# A nanobody against the helices of YajD

An aspartate on a helix of YajD, a putative HNH nuclease from Bacillota, drew a mixed crowd. The starting nanobody paired its negative charge with a lysine and surrounded it with leucine, isoleucine and tyrosine. All structures and binding effects described here were computed, and none was measured.

Target sequence: MNFYKSTAWKNKQKKILRRDEYLCQECKRYGKSTKADTVHHIIPISEDKTKRLDSHNLISLCGDCHNKMHNRVTNELSDKGLDLRSRKYPPSS

Starting nanobody: QLQLVESGGGLVQAGGSMRLSCAASRNDDILYMGWHRQAPGKQRELVAKIIGDYIIYADSVKGRFTISRDNTKNTVYLQMNSLKVEDTAVYYCAARLYYDTKSYWGQGTQVTVSS

Predicted starting complex, target first:
């Protein structure tokens, strides 16, 4: 079963989009109002499956921002993907 | 508009240590800062970069070089230990801004490792 087709994911996606006011959160951070197209996993499912439905690990992005979060060849987080992850999971004291 | 100034290069014996510094004129929307090097007759290659709390090293320097950052001074450092003759190169500080497609480079500082 493809996780992205699951009812659990579809329901969580709707909740995250509503939480984020249907706006790309990266565009919003940098002063732009852009409609969100998708919900991105900050820590990828391949790295930690336990966070796949964790609202803290989920963020609404437009297509352009989402396309820049992963290296298209390796599917690892890109520099921008790592920057976002660092902001969401900063080192604690 | 972003200016990068390297310091700390020079001549050192193999097995020795050296620390490079790179000061940025400002820190607006920096995606990453880091170091590249270019040996004579070779292409410029990544040495290390720091993205938020994440650090990436070239395989050839892992365990010998350490990059660190002082955000209060907009400065990154490269501590180079166990230096080898093969580390001889011009070392360039590099940065990229989040929305800028262009990289910013310092003028370079020569590191020469003698045997």

Numbering runs sequentially along each chain, with no antibody scheme, and residues belong to the nanobody unless marked as the target's. That aspartate was target D79, and its salt-bridge partner was K49. Of the nanobody's binding loops, CDR1 lay against target D79, K80 and D83, CDR2 extended toward target S86, and CDR3 reached across to target E26 and Y30. Each trial altered the best design so far, called the template.

## The loops along the helical face

Trial 1 combined L31→A in CDR1 with D53→S in CDR2. L31 had rested against target D79, K80 and D83, while D53 had hydrogen-bonded to target S86 and touched target P91. The variant came out as probably far looser than the template, with no reliable binding position. Alanine may have been too short to replace leucine, though this trial could not separate the changes.

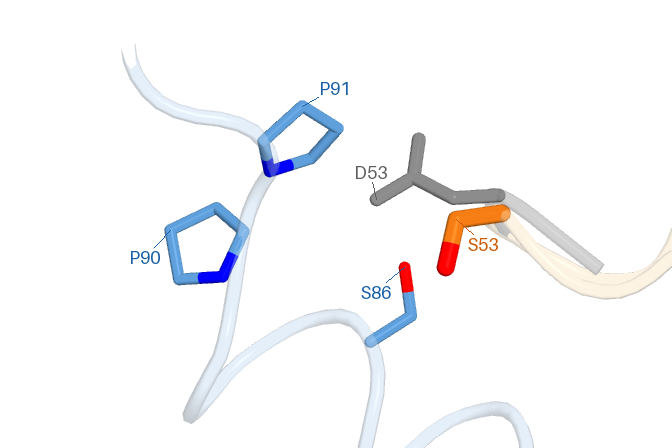
D53→S overlaid on the earlier pose near target S86 and P91, with the old side chain gray, the new one orange and target residues blue. Here and below, any dashes link polar atoms that lie close in one sampled model; the discussion ignores those that don't recur across predictions.

Trial 2 made Y32→N in CDR1 and Y99→W in CDR3. Y32 had leaned on target D79, and Y99 on target Y30. Predicted affinity went up, and both changes entered the template. N32 now hydrogen-bonded to target D79, W99 spread across target C27, Y30 and C65, and D53 settled against target S86. An amide suits a carboxylate, and tryptophan offers a broader surface than tyrosine, so either change could have helped.

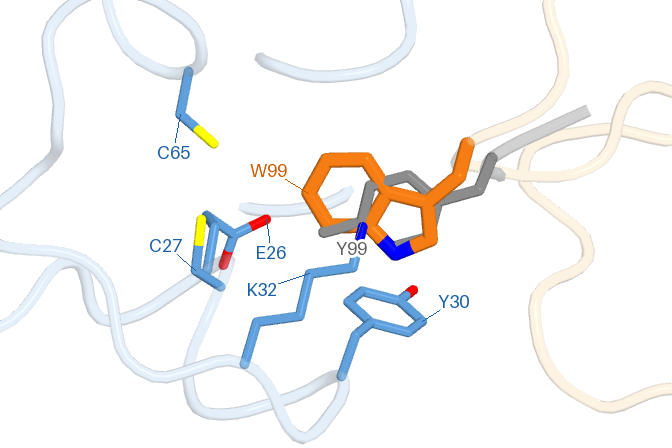
Y99→W beside target C27, Y30 and C65.

Trial 3 paired L31→V, at the leucine lying on target D79, K80 and D83, with T101→N, at a CDR3 position without a lasting contact. The modelled interaction was undermined, and the template stayed. V31 still met target D79 and K80 but lost target D83, while N101 found no steady partner. Valine's shorter reach seemed the likelier cause.

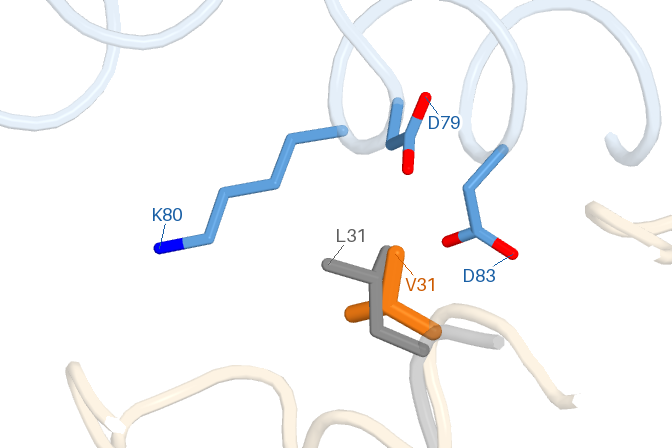
L31→V beside target D79, K80 and D83.

Trial 4 introduced Y54→W in CDR2 and Y98→W in CDR3. Y54 had lain along target L82, R85 and S86, hydrogen-bonding to the arginine. Y98 had touched target Y30 and K80, with a hydrogen bond to target E26 and a backbone one to target K80. The predicted complex weakened greatly, and the nanobody could not be placed with confidence. Tryptophan may have been too bulky at either site, and at 98 it lacked the hydroxyl that presumably engaged the glutamate.

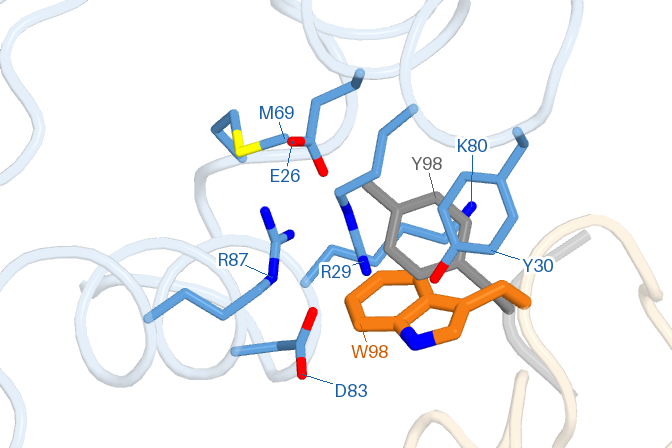
Y98→W overlaid on the earlier pose among target E26, Y30 and K80.

Trial 5 tried L31→A with W99→Y. The leucine had covered target D79, K80 and D83, and the tryptophan target C27, Y30 and C65. The prediction classed this pair as strongly affinity-reducing and gave no dependable arrangement. Because tyrosine at 99 had been compatible with the starting interface, suspicion fell mainly on the alanine shared with trial 1.

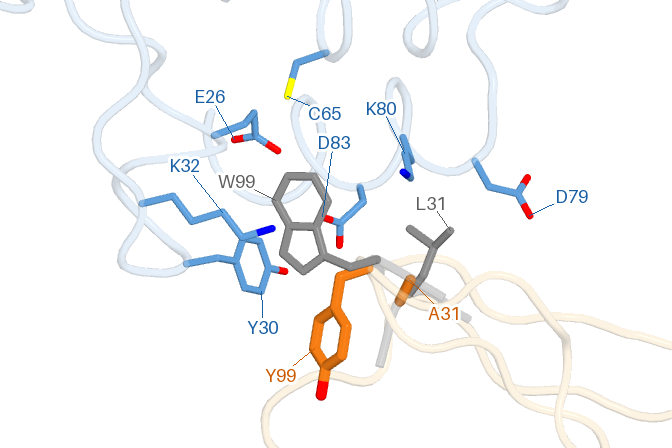
W99→Y and L31→A overlaid on the earlier pose, with target Y30, C65, D79, K80 and D83.

Trial 6 changed neighbours in CDR1, L31→H and N32→H. L31 had sat against target D79, K80 and D83, and N32 had hydrogen-bonded to target D79. The computed interaction lost much of its strength against the template, and its geometry became uncertain. Adjacent polar rings may have fitted poorly where a flexible hydrocarbon and a small amide had been.

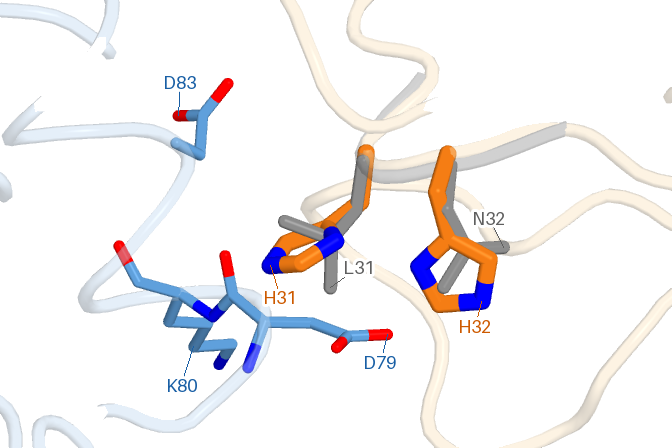
L31→H and N32→H overlaid on the earlier pose by target D79, K80 and D83.

## CDR2 and the rings of CDR3

Trial 7 made D53→G and Y54→F. D53 had hydrogen-bonded to target S86 and touched both it and target P91. Y54 had covered target L82, R85 and S86 and hydrogen-bonded to the arginine. Predicted binding was about indistinguishable from that of the template, which was retained. G53 kept only the backbone hydrogen bond to target S86, while F54 kept the ring's packing without the bond to target R85. The lost contacts apparently mattered little, unless the changes offset each other.

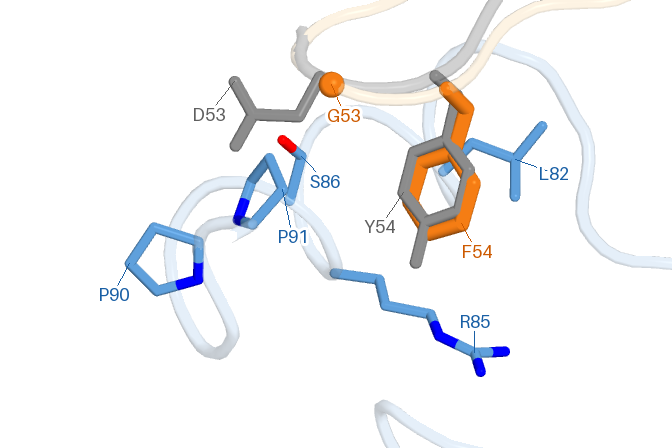
Y54→F and D53→G beside target L82, R85, S86 and P91.

Trial 8 joined I51→N in CDR2 to Y98→K. I51 had pressed on target D79, L82 and D83, and Y98 had bridged target E26, Y30 and K80. Predicted affinity fell sharply, leaving no trustworthy model of the contacts. Lysine could in principle pair with the glutamate, but both changes replaced a good packing surface with something more polar, which may have cost more.

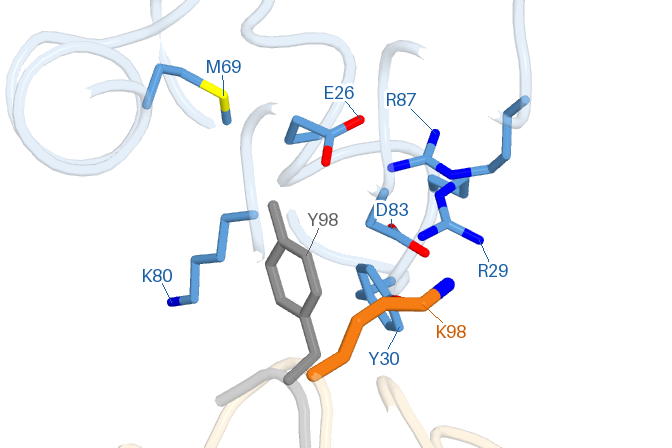
Y98→K overlaid on the earlier pose among target E26, Y30 and K80.

Trial 9 combined G52→V in CDR2 with W99→S. G52 had only grazed target S86, whereas W99 had lain across target C27, Y30 and C65. These changes badly undermined the modelled interaction, and no clear binding mode emerged. Serine offered little to replace the large ring, and valine may have crowded or strained the loop.

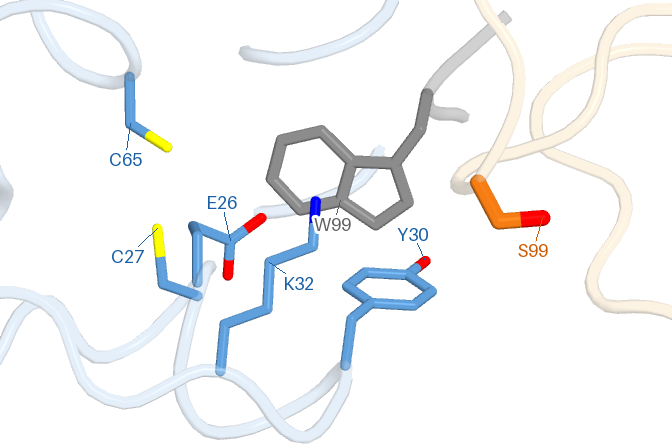
W99→S overlaid on the earlier pose near target C27, Y30 and C65.

## Around target Y30 and K80

Trial 10 made D29→P in CDR1 and Y98→R. Both old residues had touched target Y30, and Y98 had also hydrogen-bonded to target E26 and K80. The predicted complex became much weaker, with no convincing placement. Proline could have distorted CDR1, and arginine, like lysine before it, may have been a poor substitute for tyrosine's ring and hydroxyl.

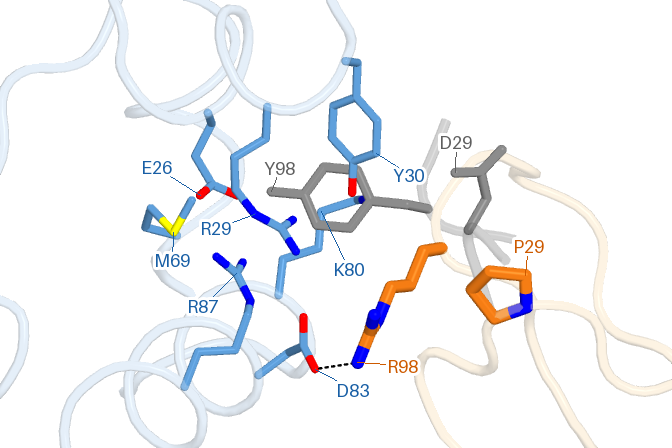
Y98→R and D29→P with target E26, Y30 and K80.

Trial 11 introduced charges through L31→E and W99→K. L31 had contacted target D79, K80 and D83, and W99 target C27, Y30 and C65. The pair was predicted to be strongly affinity-reducing, and its contacts could not be resolved. A glutamate near the target's aspartates would plausibly be repelled, while lysine lacked a flat face to lay against the target's tyrosine.

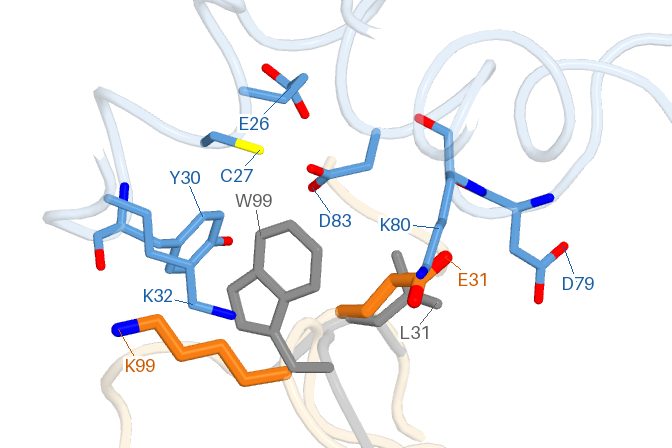
L31→E and W99→K overlaid on the earlier pose, with target C27, Y30, D79, K80 and D83.

Trial 12 paired L31→G with W99→Y, again altering the residues on target D79, K80 and D83 and on target C27, Y30 and C65, respectively. The computed interaction lost a great deal of strength and had no settled geometry. This echoed trial 5: glycine left no side chain for packing and may also have loosened the loop, with the smaller ring at 99 perhaps adding to the cost.

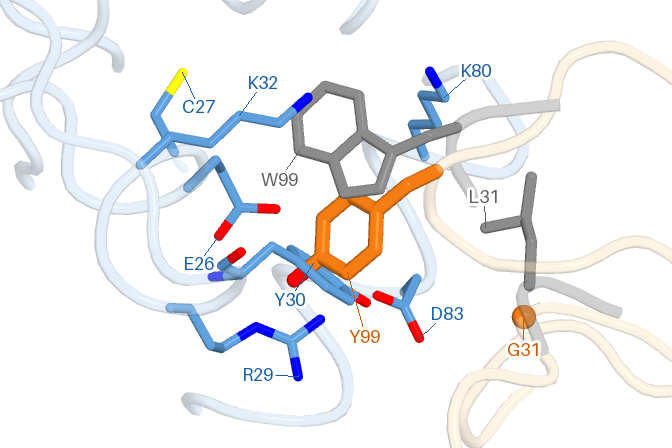
W99→Y and L31→G overlaid on the earlier pose, with target C27, Y30, K80 and D83.

## The stretch from target D79 to S86

Trial 13 made I51→Y and Y54→L. I51 had nestled against target D79, L82 and D83, and Y54 against target L82, R85 and S86. The variant was probably far looser than the template, and the prediction could not position it reliably. Tyrosine may have overfilled the space at 51. Leucine at 54 also gave up the ring that phenylalanine had preserved in trial 7.

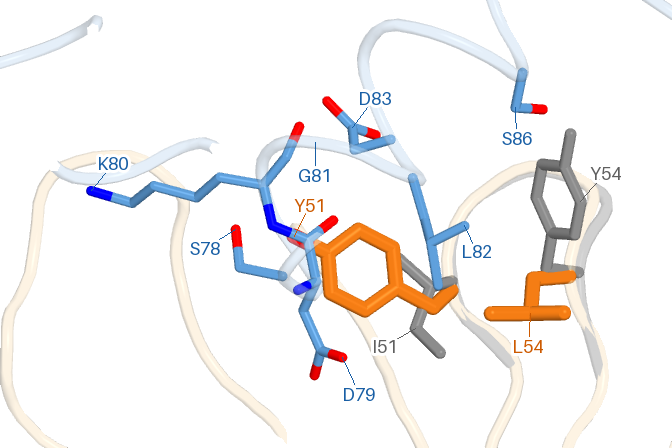
I51→Y and Y54→L overlaid on the earlier pose along target D79, L82, D83 and S86.

Trial 14 combined N32→S with G52→V. N32 had hydrogen-bonded to target D79, and G52 had just brushed target S86. Predicted affinity dropped steeply, without a credible bound structure. Serine may have been too short to reach the aspartate. Valine at 52 had now appeared in two large losses, hinting that the loop needed glycine's small size or backbone freedom.

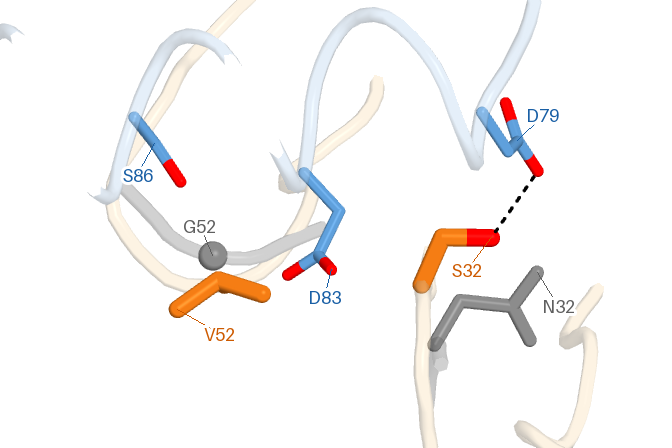
G52→V and N32→S with target D79, D83 and S86.

Trial 15 brought together D29→Y and D53→S. D29 had touched target Y30, while D53 had hydrogen-bonded to target S86 and rested against it and target P91. The modelled interaction was reinforced, and both changes were carried forward. Y29 lay against target Y30, and S53 kept the hydrogen bonds to target S86 and the contact with target P91.

Contact between aromatic rings may have helped, as may shedding negative charge near a site with several acidic residues, but neither change was tested alone. Serine's acceptance here also pointed to L31→A as the main problem in trial 1.

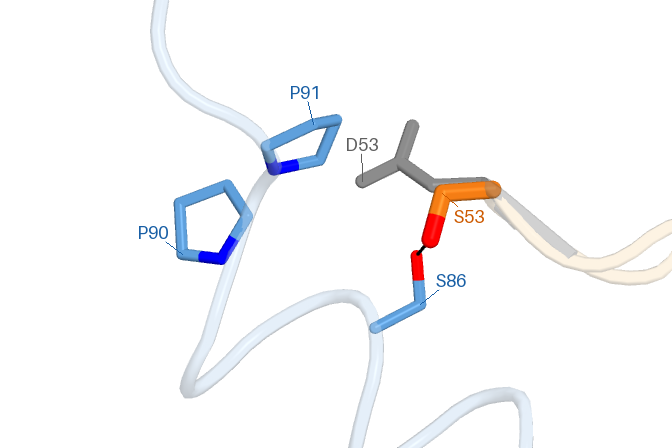
D53→S beside target S86, P90 and P91.

Trial 16 applied L31→V and D100→E to the new template. L31 had still spanned target D79, K80 and D83, while D100 in CDR3 had no consistent partner. The predicted complex weakened. V31 lost target D83, and E100 stayed unengaged. New contacts from I51 to target L82 and from W99 to target K32 apparently did not make up for the shorter side chain.

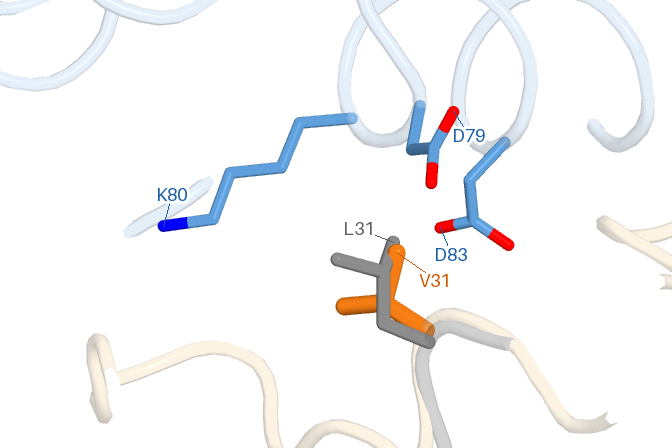
L31→V next to target D79, K80 and D83.

Trial 17 repeated L31→V and T101→N on this template, where L31 had met target D79, K80 and D83 and T101 had no stable contact. The prediction classed the pair as affinity-reducing, and the template stayed. Valine again missed target D83, and N101 only skimmed target K68. Elsewhere, I51 gained packing with target L82, Y98 with target E26, and W99 with target K32. Every variant with valine at 31 had lost the same contact and fared worse, making that gap the likeliest explanation.

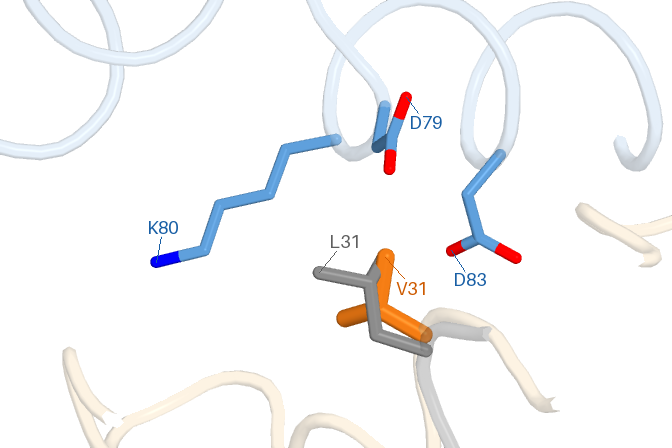
L31→V shown with target D79, K80 and D83.

## The whole interface

The best design came from trial 15 and carried D29→Y, Y32→N, D53→S and Y99→W. It was predicted to bind far better than the starting nanobody, with a confidently modelled interface.

Final nanobody: QLQLVESGGGLVQAGGSMRLSCAASRNDYILNMGWHRQAPGKQRELVAKIIGSYIIYADSVKGRFTISRDNTKNTVYLQMNSLKVEDTAVYYCAARLYWDTKSYWGQGTQVTVSS

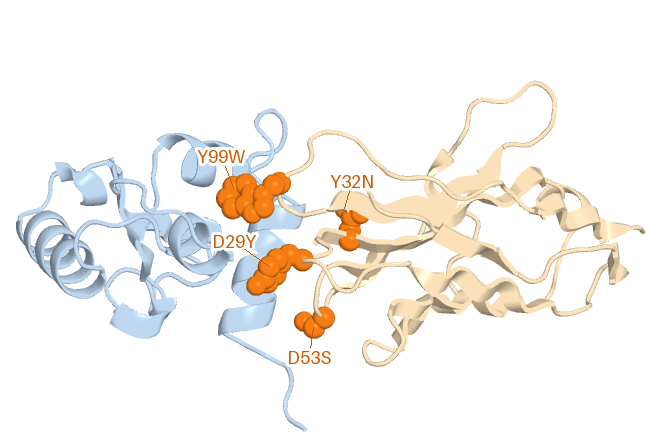
The final complex, with the target pale blue, the nanobody pale orange and the side chains that differ from the start as orange spheres.

Around target D79, the predictions favored hydrocarbon packing flanked by polar partners. The clearest case was leucine at 31, long enough to reach target D83. Beside it, N32 supplied a hydrogen bond and I51 further packing, while K49, which was never varied, kept its salt bridge.

Around target Y30, they favored aromatic residues: tyrosine at 29, tryptophan at 99, and at 98 a tyrosine that also linked target E26 and K80. Near target S86, they favored glycine at 52, a small residue such as serine at 53 that preserved the backbone hydrogen bond, and a tyrosine or phenylalanine ring at 54.

The predictions argued against smaller or polar residues at 31, asparagine or tyrosine at 51, valine at 52, leucine or tryptophan at 54, tryptophan or a positive charge at 98, and losing the ring at 99. Since every change came with a partner, these preferences were firmest where the same pattern returned in different company.